Substitutions in an antibody Fv against an anti-anti-sigma factor

The target is an anti-anti-sigma factor from Novispirillum itersonii.

Target sequence: MDYTVTSSGDTRTASLKGRLTFQEQRLFRTLIEDMFSEAAARYVIDLKQVEYIDSSGLGMLLIARKRAQQAKAVIALTNVPANARETFTTARFEDLFEISG

Starting Fv, with the heavy (H:) and light (L:) chains each numbered sequentially: VH: DVQLQESGPSLVKPSQTLSLTCSVTGDVDFFSAWSWIRKFPGNRLEYMGYVLLDNVTFYNPSLKSRISITRDTSKNQYYLDLNSVTTEDTATYYCANINGGYWGQGTLVTVSA VL: DIVLTQSPATLSVTPGNSVSLSCRASQSVYDLLHWYQQKSHESPRLLIKYADTLNSGIPSRFRGRGRGTRFRLSINSVETEDFGMYFCQQGQLSPWTFGGGTKLEIK

The two are predicted to dock like this:
Amino acid sequence: MDYTVTSSGDTRTASLKGRLTFQEQRLFRTLIEDMFSEAAARYVIDLKQVEYIDSSGLGMLLIARKRAQQAKAVIALTNVPANARETFTTARFEDLFEISG
Amino acid sequence: DVQLQESGPSLVKPSQTLSLTCSVTGDVDFFSAWSWIRKFPGNRLEYMGYVLLDNVTFYNPSLKSRISITRDTSKNQYYLDLNSVTTEDTATYYCANINGGYWGQGTLVTVSA
Amino acid sequence: DIVLTQSPATLSVTPGNSVSLSCRASQSVYDLLHWYQQKSHESPRLLIKYADTLNSGIPSRFRGRGRGTRFRLSINSVETEDFGMYFCQQGQLSPWTFGGGTKLEIK
């Protein structure tokens, strides 16, 4: 997994590349610390270049949500990969995240 | 390293609720899905369901009306309740974090009058 | 549900020889296919994750390959501790499912 974090206005965006699975936990923690190292009103996780997400990846996104709640900020997901869409619907992630793309 | 241990009754009567507890020790920061799996006589494995943070759950549809999986993060425990059991629910029950490859020892539960 | 079909049901082998086990999915699971070993009176042991990645602590004689609907587990130079049941498991679509297993036994 690779990532970049950018800021524009009150929004910080983490763009992920590769896969989001149990094996990426350590890198995901680093990503979270980078994302939340600066205050923002809105945090976005862009999944456009993510090939697939497993159940551990869902848990990692929920950890990111918890961090955004602690920061009293909005958390959003964009470009959810096809292999995860049914699972996101089953988990009602649209009630937990803003979802677009 | 993570260690899981199942606990609960080894014998349950038909129509009762089977209740099991999974106790977790070790570094739990590296995984998020807590699963129940059972193995029937004849070596058939069935994935029953799992729970994520904040009780986000996924159940096998074959069990959806009877199954409940919950977690208590303050005790590092999660629970299986299976309602209205029959003799066909006789199996070895495992708690697991499948993505990390951690499994409990399993507990045999027999459903018999 | 995604059905996983394992073959053969039983495989007899003399220690030192190599074997290959098959798992076929009823629809694509990408590489979200995992292999477990289960010996008598033991819990399942994760061998291969994500089709081809060796789990920590697993001997290098185990190798997985495949993507989509067809997967194989190979064991080079089978050792006596390798006898037991082998299951594939898909993590693509809930409910997650297991194959029926292959019993590896001494010839």
């Amino acid at each position: 997994m690779d990532y970049t974090v950018t800021s524009s206005g009150d929004t910080r965006t983490a763009s992920l590349k590769g896969r989001l699975t149990f094996q990426e936990q350590r890198l995901f923690r680093t990503l979270i610390e980078d994302m939340f190292s600066e205050a923002a009103a809105r945090y976005v996780i862009d999944l456009k270049q993510v090939e697939y997400i497993d159940s551990s990846g869902l848990g990692m996104l929920l950890i990111a949500r918890k961090r955004a709640q602690q920061a009293k900020a909005v958390i959003a997901l964009t470009n959810v990969p096809a292999n995860a869409r049914e699972t996101f619907t089953t988990a009602r992630f649209e009630d937990l995240f803003e979802i677009s793309g | 390293d993570v260690q899981l241990q199942e606990s609960g009754p080894s014998l349950v009567k038909p129509s009762q609720t089977l209740s099991l507890t999974c106790s977790v020790t070790g570094d739990v920061d590296f995984f998020s899905a807590w699963s129940w799996i059972r193995k029937f006589p004849g070596n058939r494995l069935e994935y029953m369901g799992y729970v994520l943070l904040d009780n986000v759950t996924f159940y096998n549809p074959s069990l959806k009306s009877r199954i409940s999986i919950t977690r208590d993060t303050s005790k590092n425990q999660y629970y299986l309740d299976l309602n209205s059991v029959t003799t066909e629910d006789t199996a070895t029950y495992y708690c697991a974090n499948i993505n990390g490859g951690y499994w409990g020892q399993g507990t045999l539960v027999t459903v018999s009058a | 549900d995604i059905v996983l079909t394992q073959s053969p049901a039983t495989l007899s082998v003399t220690p030192g020889n190599s074997v290959s086990l098959s798992c076929r999915a009823s629809q694509s699971v990408y590489d979200l296919l995992h292999w477990y070993q289960q010996k008598s009176h033991e819990s399942p042991r994760l061998l291969i994750k994500y089709a081809d990645t060796l789990n920590s602590g697993i001997p290098s004689r185990f190798r997985g390959r495949g993507r989509g609907t067809r997967f194989r587990l190979s064991i080079n130079s089978v050792e006596t501790e390798d006898f037991g049941m082998y299951f594939c498991q898909q993590g693509q679509l809930s409910p997650w499912t297991f194959g029926g297993g292959t019993k590896l036994e001494i010839k």

All structures and binding effects described here are computed, not measured.

1. After L:Tyr30Ser, the binder is predicted to bind as before. In CDR-L1, the tyrosine rests against target Asn83, whereas the short serine makes no lasting contact. Neighboring L:Asp31 also loses its hydrogen bond to target Tyr52. Neither interaction appears essential here, and the starting design remains the parent, the best design so far on which each mutant is built.

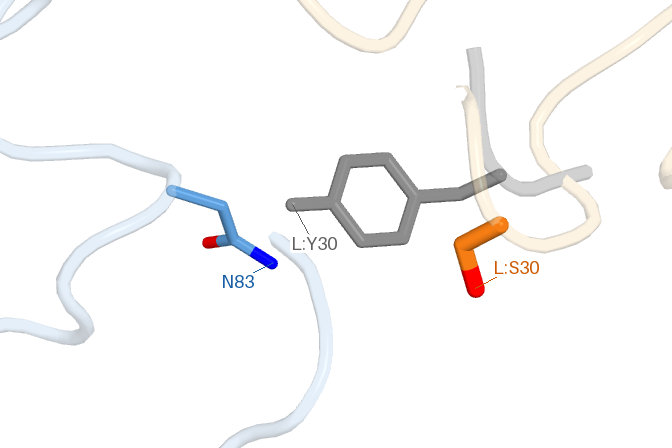
L:Tyr30Ser beside target Asn83, with the old side chain in gray, the new one in orange and the target in blue. These views use one predicted model apiece and draw its polar contacts as dashes; the text counts only contacts that most of the models share.

2. The predicted effect of L:Gln92Met on binding is neutral. This CDR-L3 glutamine only grazes target Asn83, and methionine, similar in length but nonpolar, just brushes Asn83 and Thr87. Elsewhere, H:Phe30 meets target Ile63 and L:Tyr30 forms a hydrogen bond to Asn83. These additions bring no clear benefit, and the parent is kept.

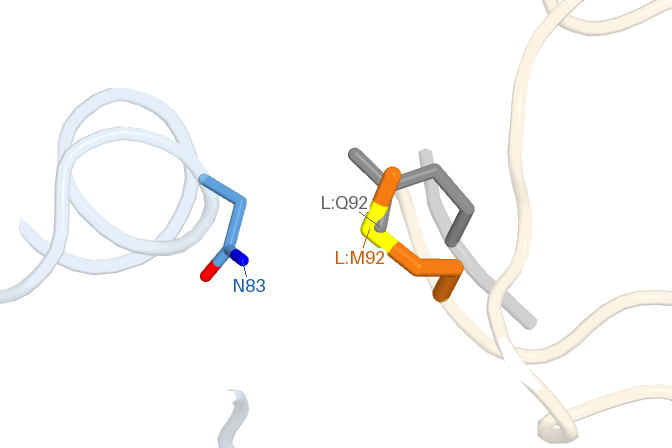
L:Gln92Met near target Asn83.

3. If L:Tyr50Asp is introduced, binding is expected to suffer. The CDR-L2 tyrosine lies against target Thr21, Gln23 and Asp54 and hydrogen-bonds to Asp54. Aspartate trades all of this for a salt bridge with target Arg19. H:Phe30 and H:Phe31 gain contacts with target Ile63 and Phe28, respectively, but H:Asp29 loses its salt bridge to target Arg29. An ion pair probably cannot replace a ring that both covers surface and donates a hydrogen bond, so tyrosine stays.

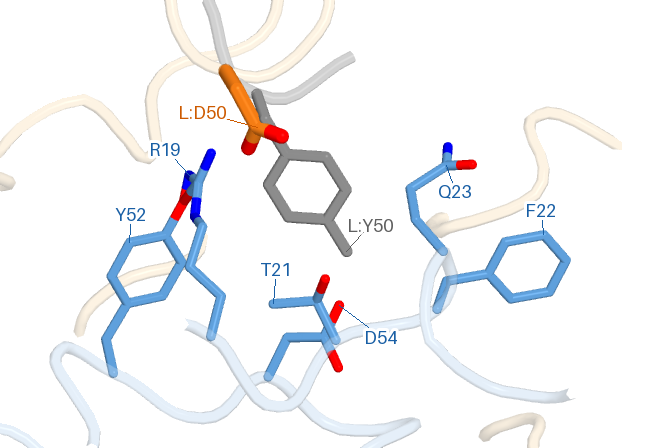
L:Tyr50Asp among target Arg19, Thr21, Gln23 and Asp54.

4. When L:Asp31Tyr/L:Leu32Tyr is applied, predicted binding weakens sharply. In the parent, both CDR-L1 residues touch target Tyr52, with the aspartate hydrogen-bonding to it and the leucine also reaching target Asp54. The mutant cannot be placed on the target with confidence, so its contacts are unknown. Adjacent aromatic rings may be too bulky here, but the pair does not reveal which substitution is responsible. Both are dropped.

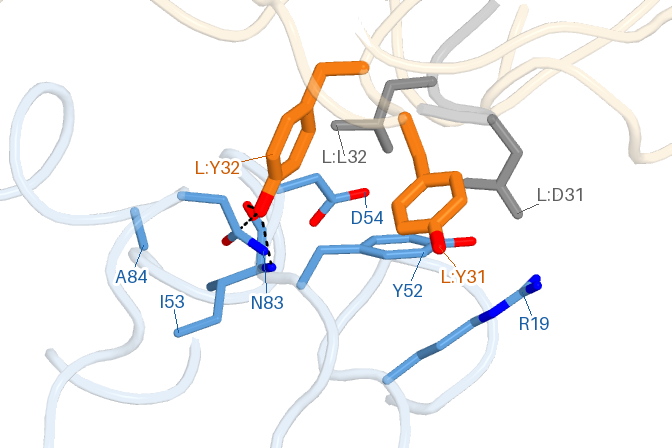
L:Asp31Tyr/L:Leu32Tyr near target Tyr52, Ile53 and Asp54.

5. For H:Val56Tyr/H:Phe58Leu, the computed call is weaker binding than the parent's. Both positions are in CDR-H2. Tyrosine keeps the valine's contacts with target Leu62 and Ala91, extends to Phe93 and Leu96, and hydrogen-bonds to the Ala91 backbone. Leucine holds target Thr90 and Ala91 but gives up the phenylalanine's reach to Leu58 and Thr87. L:Gln92 gains contact with target Asn83, including a backbone hydrogen bond, while H:Asp54 loses its salt bridge to target Arg65. The losses may outweigh the gains, though neither substitution can be blamed alone. The parent stands.

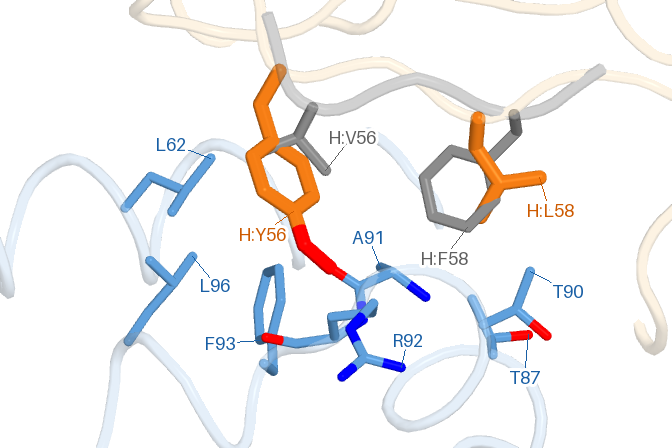
H:Val56Tyr/H:Phe58Leu against target Leu62, Thr87, Thr90, Ala91, Phe93 and Leu96.

6. After H:Gly100Ala/L:Gln92Met, the binder is expected to hold the target about as well as the parent does. Alanine's methyl group turns a glancing CDR-H3 contact with target Phe22 into closer packing, and the methionine again skims target Asn83 and Thr87. Since L:Gln92Met is neutral alone, the alanine seems tolerated without adding much. Neither is carried forward.

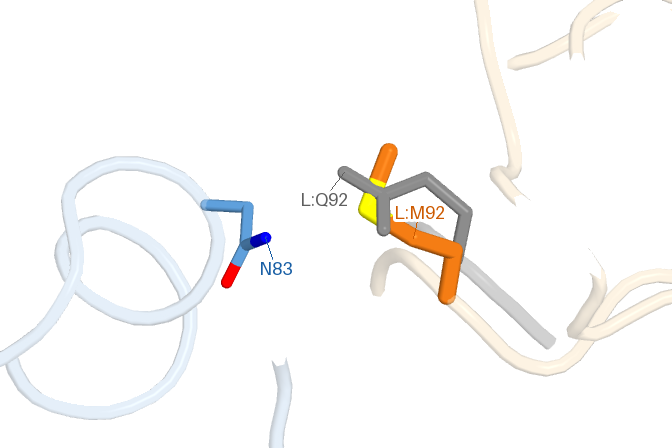
The L:Gln92Met substitution of this mutant, near target Asn83.

7. The modelled effect of H:Phe31Thr on binding is neutral. The CDR-H1 phenylalanine sits against target Phe22, while threonine instead hydrogen-bonds to target Gln25 and nestles against Gly59 and Met60. H:Asp29 exchanges its salt bridge with target Arg29 for a hydrogen bond to Gln25. The new interactions seem to balance those lost, and the parent is unchanged.

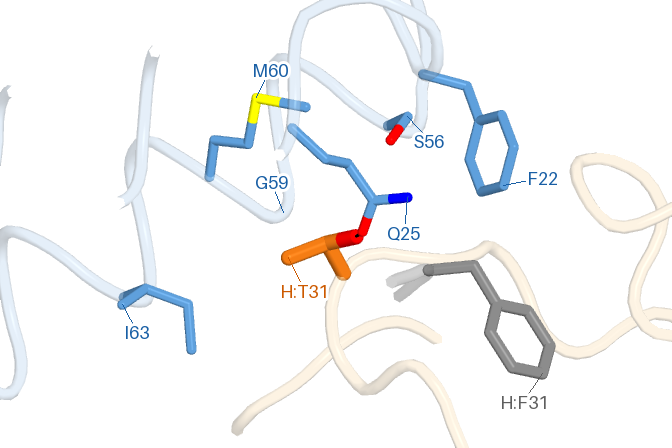
H:Phe31Thr among target Phe22, Gln25, Gly59 and Met60.

8. If H:Val56Ile is introduced, the predicted verdict for binding is improvement. Isoleucine keeps valine's branched, nonpolar character and adds a carbon, which suits the hydrophobic patch of target Leu62, Ala91 and Leu96. Yet it touches these residues only lightly, where valine sits firmly against Leu62 and Ala91, so local packing does not explain the gain. The benefit may be indirect, as L:Gln92 now hydrogen-bonds to both the backbone and side chain of target Asn83. This mutant becomes the parent.

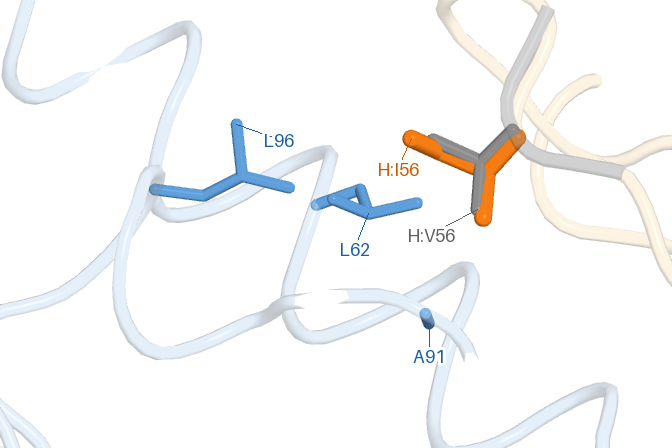
H:Val56Ile beside target Leu62, Ala91 and Leu96.

9. When H:Asp29Ile is applied, the hold on the target is expected to weaken greatly. The CDR-H1 aspartate forms a salt bridge with target Arg29, but isoleucine finds no stable partner, and L:Gln92 loses its hydrogen bond to the side chain of target Asn83. A hydrophobic group is a poor match for arginine's charge. Because mutant 7 loses the same bridge without penalty, the aspartate's polarity or its influence on loop shape may matter too. Aspartate is retained.

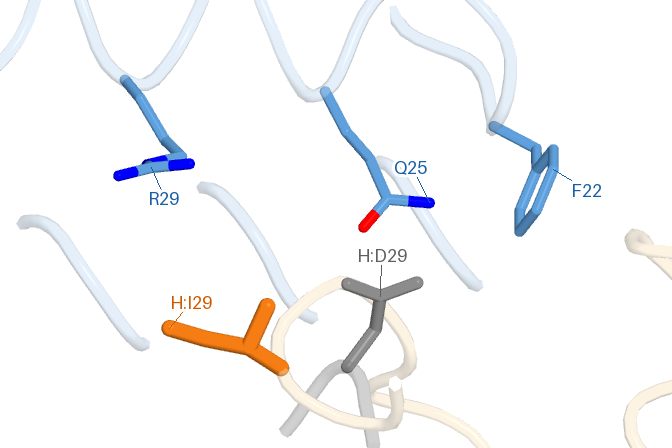
H:Asp29Ile near target Phe22, Gln25 and Arg29.

10. With H:Phe31Ile/L:Gln92Asn, the prediction is reduced binding relative to the parent. In this parent, H:Phe31 spreads across target Phe22, Gln25, Gly59, Met60 and Ile63, whereas isoleucine merely grazes Gln25. Asparagine keeps glutamine's amide but is a carbon shorter, and the hydrogen bonds to target Asn83 disappear. Either loss could account for the decline, and both substitutions are discarded.

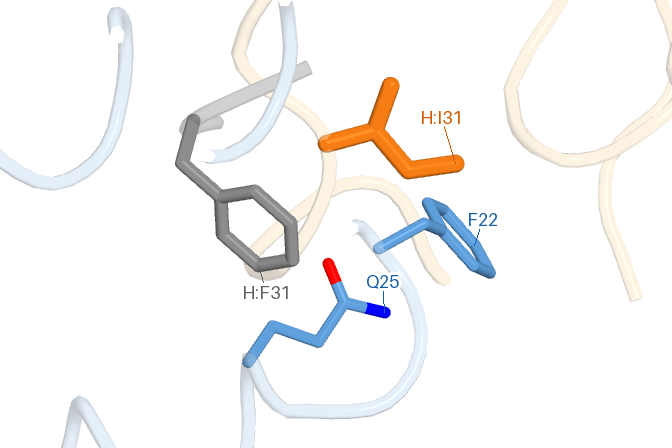
H:Phe31Ile near target Phe22 and Gln25, with the parent laid onto the mutant's pose.

11. After L:Leu32Tyr, the binder is predicted to bind far more loosely. Leucine fits against target Tyr52 and Asp54. Tyrosine keeps Tyr52, leaves Asp54, reaches Ile53 and Asn83, and hydrogen-bonds to the Ile53 backbone. The surroundings rearrange: H:Asn99 moves from target Phe22 to Asp54, L:Tyr50 moves from target Gln23 to Tyr52, and H:Phe58 loses target Thr87, which gains a hydrogen bond from the L:Gln92 backbone. The larger ring seems to push the Fv out of its preferred seat, which could also explain mutant 4. Leucine stays.

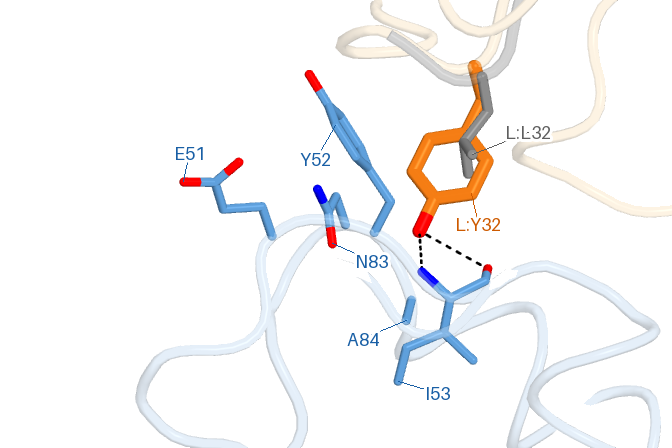
L:Leu32Tyr near target Tyr52, Ile53 and Asn83, with the parent laid onto the mutant's pose.

12. The computed effect of L:Asp31Lys on binding is favorable. In this parent, the aspartate makes a salt bridge with target Arg19 and both touches and hydrogen-bonds to target Tyr52. Lysine keeps only the packing against Tyr52, so the contacts do not account for the improvement. Its long chain may lie well along the ring while its charge complements nearby acidic residues such as target Glu51, but no such salt bridge is seen. This mutant is the new parent.

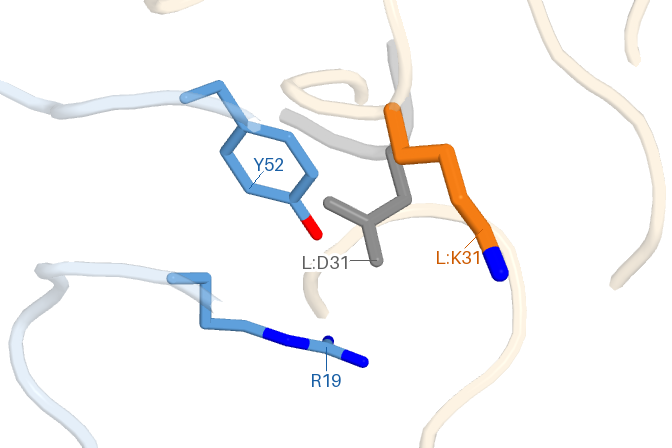
L:Asp31Lys beside target Arg19 and Tyr52.

13. If L:Tyr30Thr/L:Leu93Asn is introduced, severe impairment of binding is predicted. Threonine preserves the tyrosine's contact with target Asn83. In CDR-L3, asparagine replaces leucine's packing against target Glu86 with a hydrogen bond, and L:Gln92 loses its bond to the Asn83 side chain. An exposed hydrogen bond competes with water and may be worth less than nonpolar contact. The earlier tolerance of serine at L:30 casts some suspicion on L:Leu93Asn, but it is not tested alone. The parent is kept.

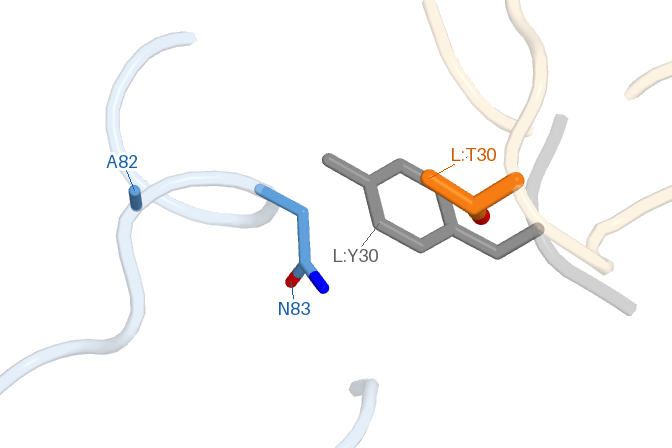
The L:Tyr30Thr substitution of this mutant, beside target Ala82 and Asn83.

14. When L:Gly91Ile is applied, modelled binding weakens drastically. This CDR-L3 glycine has no consistent contact with the target, yet the mutant yields no reliable bound arrangement. Glycine needs little room and permits backbone angles that branched residues resist, so isoleucine may crowd the interface or distort the loop. A residue can evidently matter without touching the target, and glycine is retained.

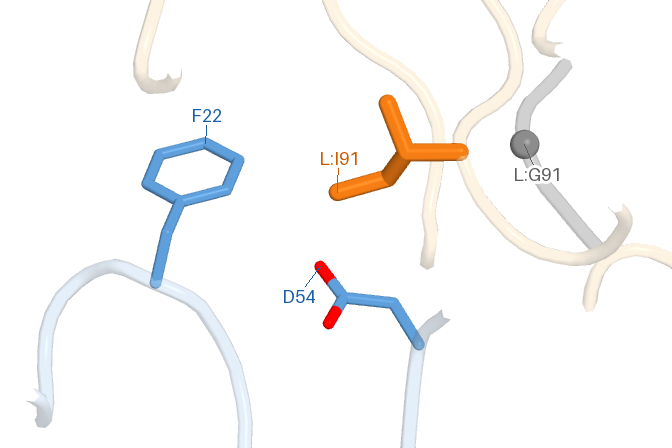
L:Gly91Ile near target Phe22 and Asp54.

15. For H:Phe30Asp/H:Leu53Ile, the computed call is stronger binding than the parent's. H:Phe30 has no persistent target contact in this parent, while the aspartate settles against target Ile63. In CDR-H2, isoleucine keeps the leucine's contacts with target Leu62 and Ile63 but not Lys66, and H:Phe58 regains target Leu58. Replacing an idle aromatic ring with an acid near a basic part of the target could help, as could a better fit against the helix. The two effects cannot be separated, and both substitutions pass into the new parent.

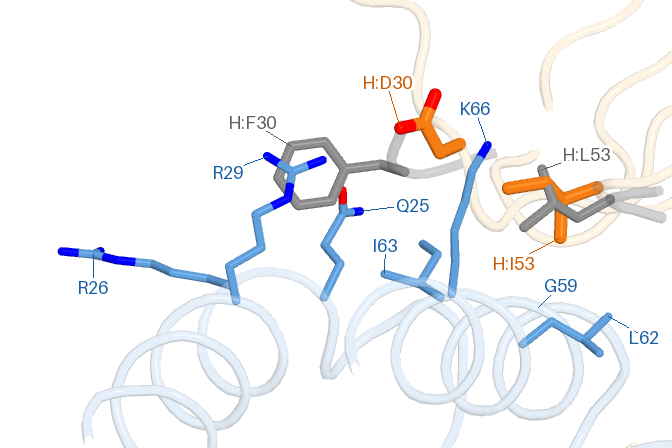
H:Phe30Asp/H:Leu53Ile near target Arg29, Leu62, Ile63 and Lys66.

16. After L:Lys31Leu, the binder is predicted to bind less tightly. Leucine still touches target Tyr52, but L:Tyr30 loses its own contact with that residue and L:Leu32 comes away from target Asp54. Nonpolar contact at L:31 therefore seems insufficient. Lysine's charge or flexibility may help keep the rest of CDR-L1 seated, and it stays.

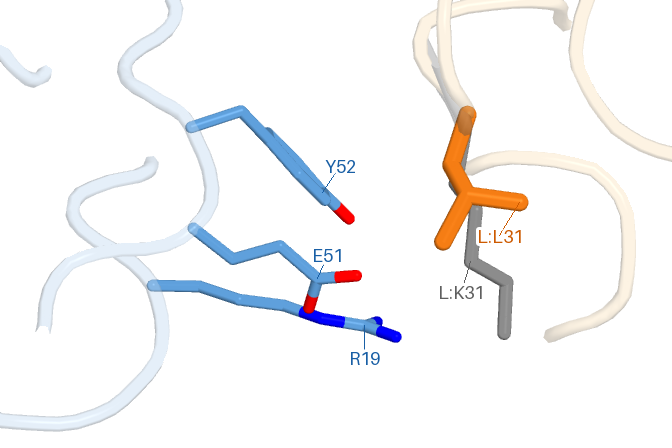
L:Lys31Leu near target Arg19, Glu51 and Tyr52.

17. The predicted effect of H:Asp29Ser on binding is detrimental. In this parent, the aspartate only skims target Phe22 and Arg29. Serine retains a faint contact with Arg29, and H:Phe31 loses target Ser56. Together with mutant 9, this suggests that aspartate contributes through its charge or by shaping CDR-H1, even without a salt bridge. The parent is retained.

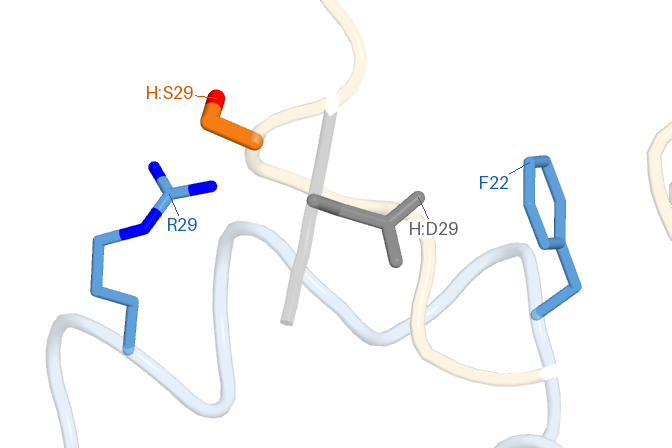
H:Asp29Ser near target Phe22 and Arg29.

The best design overall is mutant 15, which carries H:Phe30Asp/H:Leu53Ile/H:Val56Ile/L:Asp31Lys. It is predicted to bind far better than the starting Fv, and its interface is modelled with confidence.

Final Fv: VH: DVQLQESGPSLVKPSQTLSLTCSVTGDVDDFSAWSWIRKFPGNRLEYMGYVLIDNITFYNPSLKSRISITRDTSKNQYYLDLNSVTTEDTATYYCANINGGYWGQGTLVTVSA VL: DIVLTQSPATLSVTPGNSVSLSCRASQSVYKLLHWYQQKSHESPRLLIKYADTLNSGIPSRFRGRGRGTRFRLSINSVETEDFGMYFCQQGQLSPWTFGGGTKLEIK

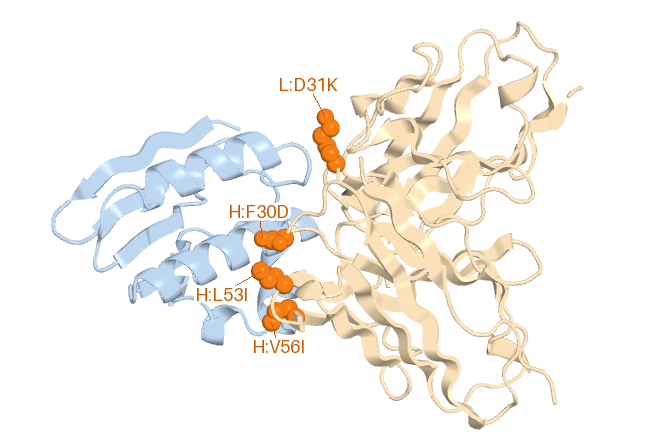
The final complex, with the target in pale blue, the binder in pale orange and side chains that differ from the start as orange spheres.

Against the target's helices, the predictions favor hydrophobic side chains. H:Leu52, H:Ile53 and H:Ile56 gather around target Leu62, and H:Phe58 spans target Leu58, Thr87, Thr90 and Ala91. H:Phe31 covers the surface from target Phe22 to Ile63, although threonine is tolerated there in the starting design. Beside it, aspartate is preferred at H:29 and accompanies a gain at H:30. Near the center, H:Tyr50 and L:Trp96 flank target Ser55, while H:Asn99 hydrogen-bonds to Ser55 and Ser56.

On the light chain, the predictions favor tyrosine at L:50 to cover target Thr21 and Gln23 and hydrogen-bond to Asp54 and the Phe22 backbone. Lysine at L:31 and leucine at L:32 suit target Tyr52. The best design also keeps L:Gln92 hydrogen-bonded to target Asn83 and L:Leu93 against target Glu86. Framework L:Arg67 lies near target Arg19, a possible repulsion that remains untested.

The predictions argue against added bulk at L:32 or L:91, isoleucine or serine at H:29, leucine at L:31, and trading the L:Tyr50 ring for a salt bridge. They favor preserving how the whole Fv sits on the target over adding a local contact that displaces its neighbors.